Scientist: A tyrosine on our target, an SMI1/KNR4 family protein, offers both a ring to lean on and a hydroxyl to hydrogen bond with. How does our 70-residue minibinder meet it?

The target is: MSWIDQVTFDNKEEPLTEAELEHAKGFLAKPLTENEIEALEDLCRVTGEIDFRSWELPDYILPNEYIDLLKYSRSGLLRKGEREFGFFGIEEIRDYYLRYMFPEYQPGAIPIGFNGGGVFYAYDLRNIELGAPIIAVSSGALDWEDSIVLGRTLEEVFSKKTNIEDEM

The starting binder is: RRIRMDHDDAKEVLKEAKSMSDDDAYEYLRDVMRNNPRQFIHDLAILARDSDDERVLDFLYEAAEEIKNE

Predicted starting complex, target first:
């Protein structure tokens, strides 16, 4: 990953091993755990009923570029100028995917990090044959109409150094 | 200007509620819940939970019940 040398990498962690990556296969499609159900139930007490037990959890596959990033660091913070990307490890992706209710509000969007504020970076995996672009999604308004495409790869996303909120 | 309430706005709501009396905080949070989209309130609840803000969580639960029964 030559583009990684062109960004500031903070909070570098241990890489995911091949065994850990193999174990994580299908992680977005796994049935809800008891703890995940409790968290979703608690959220529904505040925001109203969502039938999350009826969610189909498709087996979305993260693009190879993201797997390569996790083999470099299991999570971390990338910065280039005003562009920030605090990227998620596997457990955080699933946690945010479920708790922000992406299966309900924006099916096919998979959150992979925050900008240091209120905007998710996410993969758009609706049409994988056409690619897996990275989009910006407001954490308080998950919506395909208001989301914007940042680039087709992480390298393209970090070809710019502007704050992604300025593009929204 | 397009205004999409987000994680930073939710953080400001939590910060403001912390500075208020219980009665004022409850009324404030109830008004936030009435005047904002469900997804923003969802973000707020996640933040309150992740920061262990039991006072705000209790107010959100109570206000949600009040709004539900209106």
């Amino acid at each position: 990953m030559s583009w990684i040398d062109q960004v500031t990498f903070d909070n570098k962690e241990e890489p995911l091993t091949e065994a850990e990556l193999e174990h994580a296969k299908g992680f977005l499609a796994k049935p809800l755990t008891e703890n995940e159900i409790e968290a979703l139930e608690d959220l529904c007490r505040v925001t109203g009923e969502i039938d999350f037990r009826s969610w189909e959890l498709p087996d979305y596959i993260l693009p190879n570029e993201y797997i390569d990033l996790l083999k470099y660091s299991r999570s971390g913070l990338l910065r280039k100028g005003e562009r920030e990307f605090g990227f998620f490890g596997i457990e955080e992706i699933r946690d945010y995917y479920l708790r922000y209710m992406f299966p309900e509000y924006q099916p096919g969007a998979i959150p992979i990090g925050f900008n240091g504020g209120g905007v998710f970076y996410a993969y758009d995996l609706r049409n994988i044959e056409l690619g897996a672009p990275i989009i910006a999604v407001s954490s308080g308004a998950l919506d395909w109409e208001d989301s914007i495409v940042l680039g087709r790869t992480l390298e393209e996303v970090f070809s710019k150094k502007t704050n992604i909120e300025d593009e929204m | 200007r397009r205004i999409r309430m987000d994680h930073d706005d939710a953080k400001e709501v939590l910060k403001e509620a912390k500075s208020m009396s219980d009665d004022d905080a409850y009324e404030y949070l109830r008004d936030v819940m009435r005047n904002n989209p469900r997804q923003f309130i969802h973000d707020l609840a996640i933040l309150a939970r992740d920061s262990d803000d039991e006072r705000v969580l209790d107010f959100l639960y109570e206000a949600a019940e009040e709004i539900k029964n209106e």

Colleague: All the structures and effects here come from computer prediction, with nothing measured. The binder's third helix lies against that tyrosine, Tyr100, and the target's Leu43, Val46 and Thr47. Its fourth helix also covers target Val46. Each variant is compared with the template it is made from, the best design so far.

Scientist: Give a verdict on R4Y+A45V: tighter, looser or the same?

Colleague: Looser, by prediction. Binder position 4, in the opening loop, trades target Asp146 for Ala141. In the third helix, Val45 reaches target Leu43 as well as Val46, but binder His42 loses its hydrogen bond to the backbone of target Arg99. The extra bulk may shift the helix.

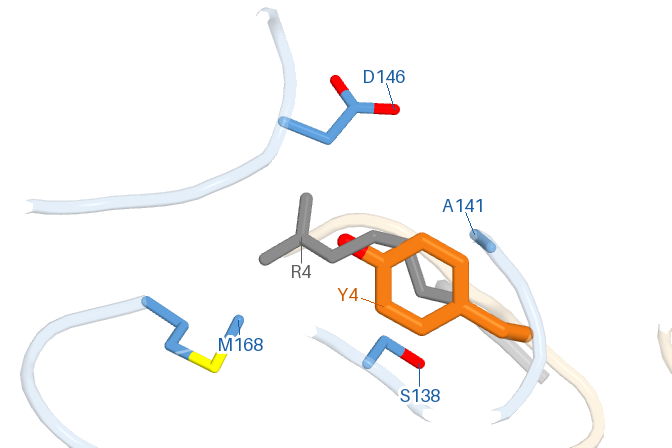
R4Y is shown with the old side chain gray, the new one orange, and target Ser138, Ala141, Asp146 and Met168 blue. These views use one predicted model apiece and draw its polar contacts as dashes; only those that persist from model to model count as bonds in the text.

Scientist: Does D43N+I46W bind better or worse than the template?

Colleague: Far worse, as modelled. Binder Asp43 hydrogen bonds to target Tyr100 and Ser139, while asparagine holds only Tyr100. Tryptophan at binder position 46 reaches target Ala39 but leaves Tyr100, perhaps too large for the isoleucine's place. Either mutation could be responsible.

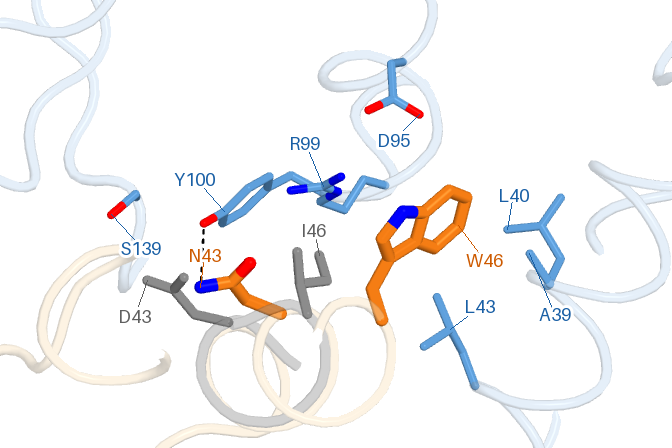
D43N+I46W is shown with target Ala39, Leu43, Arg99, Tyr100 and Ser139.

Scientist: What's the binding verdict on D6S+Q39R+I46V?

Colleague: Unfavorable: weaker predicted binding. Binder Ser6 removes a negative charge near target Glu165 but gives up contact with Gly118. Binder Arg39 still hydrogen bonds to the backbone of target Leu142, yet no longer nestles against that residue. The new valine keeps the isoleucine's partners, so the visible losses lie elsewhere.

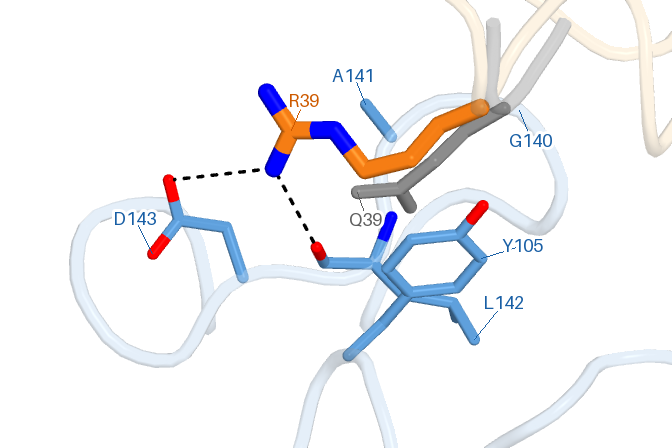
Q39R is shown with target Tyr105, Ala141 and Leu142.

Scientist: Is binding enhanced by M5S+M33K+I41E?

Colleague: No, it is predicted to fall sharply. Binder Met5 and Met33 only graze the target, while Ile41 rests on target Thr47. Burying a charge there could be costly, but the variant cannot be placed reliably on the target, so that remains a guess.

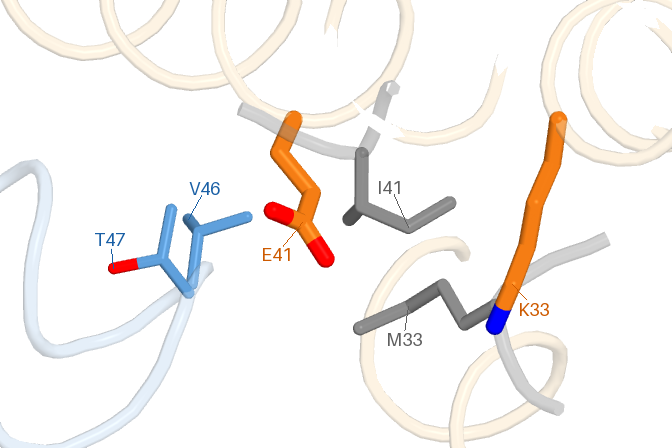
M33K+I41E is shown with target Val46 and Thr47.

Scientist: Should R4Y+R49E be avoided?

Colleague: Not necessarily; the prediction is neutral. Binder Tyr4 hydrogen bonds to target Asp146 this time. Reversing the charge at binder position 49 swaps a salt bridge to target Asp42 for one to Arg99, so either charge can apparently find a partner.

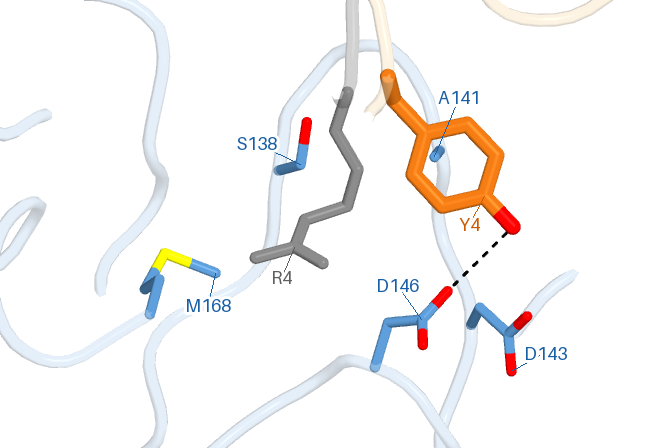
R4Y is shown with target Ala141 and Asp146.

Scientist: R49M+D50S: keep or toss?

Colleague: Either, since computed binding hardly changes, and the template stays. The salt bridges to target Asp42 and Arg99 disappear, while binder Met49 lies against target Asp42 and Leu43. The bridges may be worth little, or the new packing may compensate.

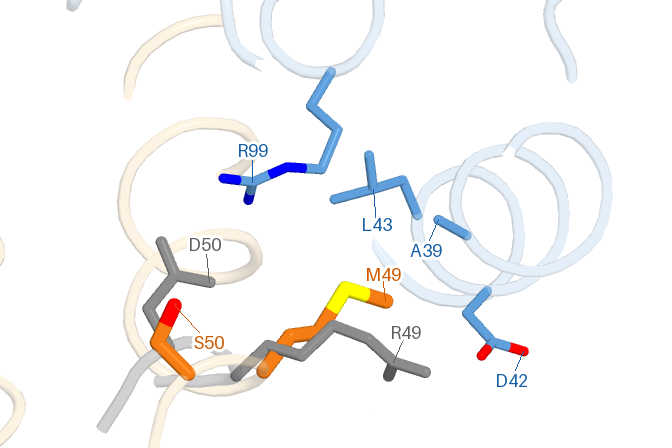
R49M+D50S is shown with target Asp42, Leu43 and Arg99.

Scientist: Is R2L+F40N+A64Y tighter, looser or the same?

Colleague: Much looser, in the prediction. Binder positions 2 and 40 have little target contact before or after. In the fourth helix, Tyr64 extends beyond target Val46 to Arg45 and Gly48, while binder His42 slips off target Leu43. The large ring might wedge the surfaces apart, or losing Phe40 might unsettle the binder's fold.

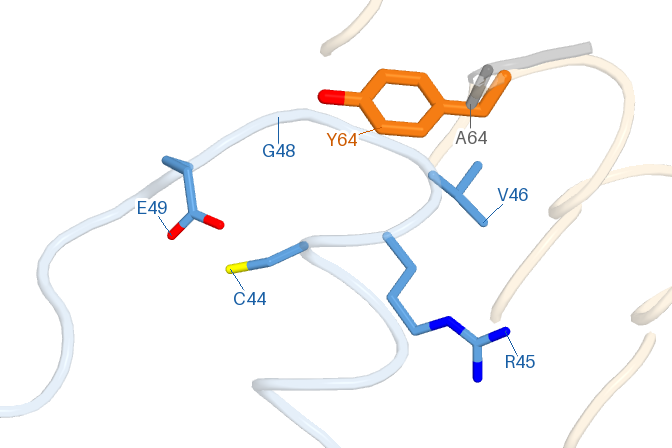
A64Y is shown with target Arg45, Val46 and Gly48.

Scientist: Tell me whether R38A+D43E+I46F binds better or worse.

Colleague: Far worse is the expectation. Binder Ala38 loses the arginine's hydrogen bond to the backbone of target Thr47, though Glu43 preserves the aspartate's bonds. Binder Phe46 trades target Leu43 for Tyr96, and binder Asp50 loses its salt bridge. As with tryptophan, a big ring at 46 may fit poorly.

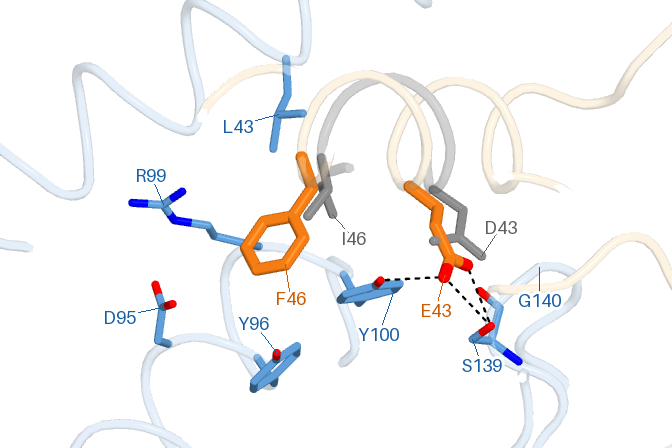
D43E+I46F is shown with target Leu43, Tyr96, Arg99, Tyr100 and Ser139.

Scientist: What's the verdict on R38A+R49L?

Colleague: Unfavorable: modelled binding weakens. Binder positions 38 and 42 both lose their hydrogen bonds to target Thr47, and Leu49 exchanges the salt bridge for contact with target Leu43. Since other variants tolerate replacing binder Arg49, I suspect the loss of Arg38.

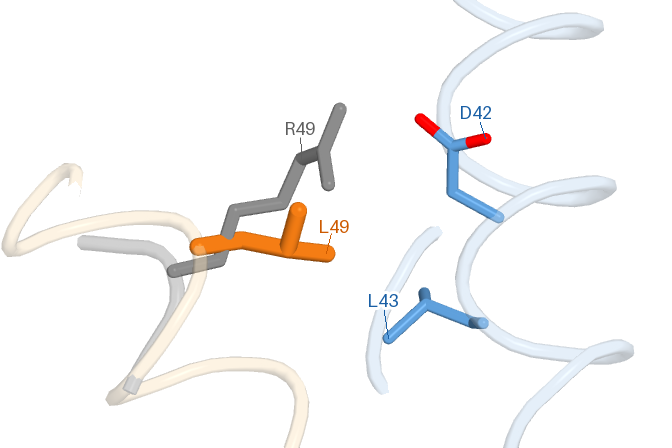
R49L is shown with target Asp42 and Leu43.

Scientist: Does R4D+Y61A enhance binding?

Colleague: No, it is essentially unaltered in the model. Binder Asp4 lets go of target Asp146, and Ala61 keeps target Arg45 but loses Val46. Neither original side chain seems essential.

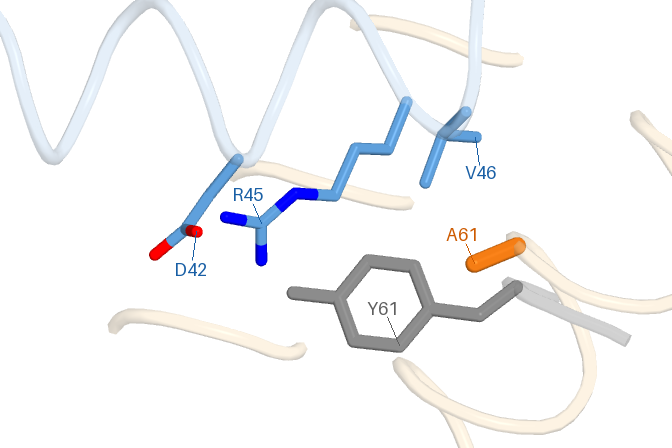
Y61A is shown with target Asp42, Arg45 and Val46.

Scientist: Should H7Q+Q39L+F40Y be avoided?

Colleague: Yes, predicted binding drops. Binder Gln7 preserves the histidine's hydrogen bonds, and Tyr40, like phenylalanine, just brushes target Gly140. Binder Leu39 adds contact with that glycine, but its nonpolar side chain cannot hydrogen bond to the backbone of target Leu142, which may contribute.

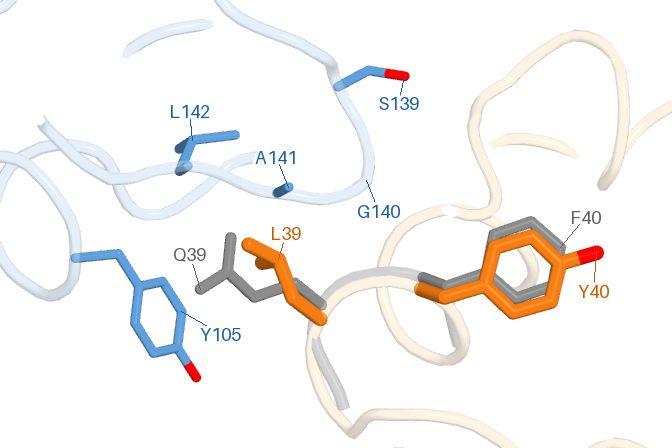
Q39L+F40Y is shown with target Tyr105, Gly140, Ala141 and Leu142.

Scientist: D8I+L57F: keep or toss?

Colleague: Keep; predicted binding improves, and this becomes the template. In the fourth helix, Phe57 reaches target Asp42 and Val46, where leucine has no lasting contact. Binder Ile8 leaves target Gly117 but removes a negative charge near Glu165. Better coverage and less repulsion could both help.

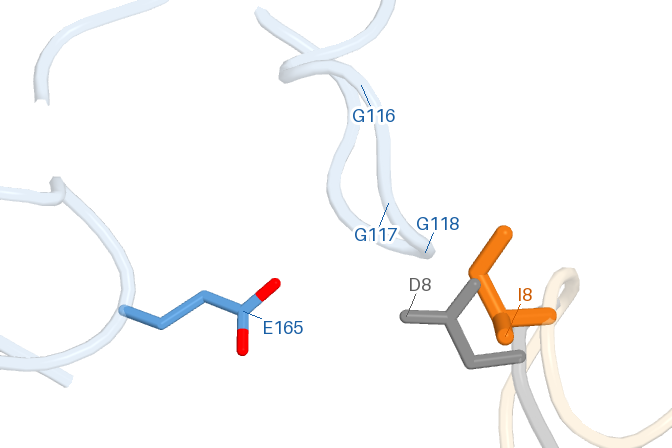
D8I is shown with target Gly116, Gly117, Gly118 and Glu165.

Scientist: Your verdict on I8Q+A45D: tighter, looser or the same?

Colleague: Much looser, as computed. Binder Gln8 only skims target Gly118. Binder Asp45 puts a charge against the target's nonpolar Leu43 and Val46, and binder Phe57 loses its contacts. Stripping water from that carboxylate is probably expensive.

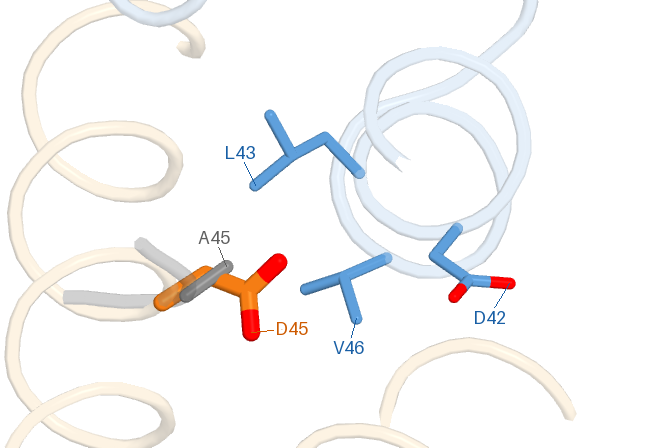
A45D is shown with target Asp42, Leu43 and Val46.

Scientist: Does R1P+I46V leave binding better or worse?

Colleague: Better, by prediction, so both mutations join the template. Binder Pro1 gives up the arginine's contacts with target Asp166 and Met168, while binder Val46 still meets target Leu43, Arg99 and Tyr100. These contacts don't explain the gain, and I46V also appears in an earlier losing variant.

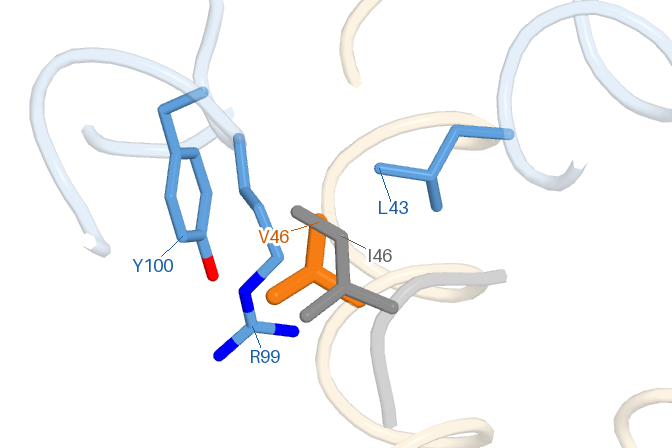
I46V is shown with target Leu43, Arg99 and Tyr100.

Scientist: What's the binding verdict on Q39P+H42T+D43E?

Colleague: Favorable: stronger predicted binding, making this the template. Binder Pro39 retains only target Tyr105. Binder Thr42 replaces the histidine's hydrogen bonds to target Thr47 and Arg99 with one to Tyr105, and sits against both target tyrosines. Binder Glu43 keeps the bond to target Ser139 and trades that to Tyr100 for the backbone of Gly140. Smaller residues at 39 and 42 may let the helix settle differently, but no mutation earns the credit alone.

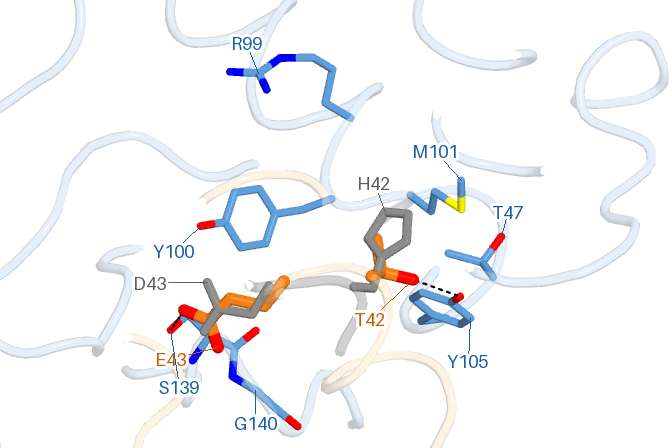
H42T+D43E is shown with target Thr47, Tyr100, Met101, Tyr105, Ser139 and Gly140.

Scientist: Is binding enhanced by K15A+E16Q?

Colleague: No, it is predicted to be about the same, so the template stays. Both positions lie in the binder's first helix and make no sustained contact with the target before or after.

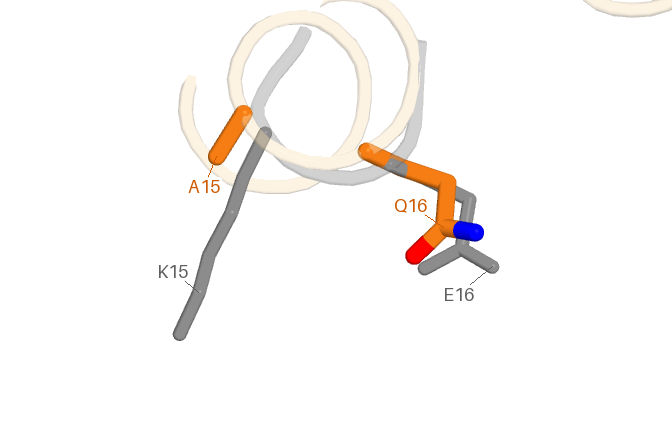
K15A+E16Q is shown with no target residue close enough to draw.

Scientist: Which design is best overall?

Colleague: The one carrying R1P+D8I+Q39P+H42T+D43E+I46V+L57F. It is predicted to bind far better than the start, with a confidently modelled interface.

Its sequence is: PRIRMDHIDAKEVLKEAKSMSDDDAYEYLRDVMRNNPRPFITELAVLARDSDDERVFDFLYEAAEEIKNE

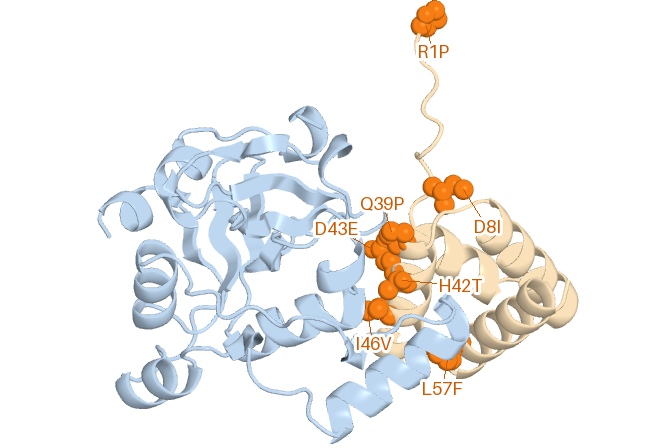
The final complex is shown with the target pale blue, the binder pale orange and the side chains that differ from the start as orange spheres.

Scientist: So what does this target want from a binder?

Colleague: The predictions favor compact side chains along the third helix: Pro39 and Thr42 against target Tyr105, alanine at 45 against target Val46, and valine at 46 among target Leu43, Arg99 and Tyr100. They favor hydrogen bonding alongside, from binder Arg38 to the target backbone at Thr47 through Glu49, and from an acid at binder position 43 to target Ser139. Target Val46 gets a nonpolar surround that includes binder Ile41, Phe57, Leu60 and Ala64. Binder positions 4, 49, 50 and 61 look more forgiving.

Because the mutations come in groups, the warnings are inferences. The predictions argue against negative charge at binder positions 41 and 45, large rings at 46 and 64, and trimming Arg38 to alanine.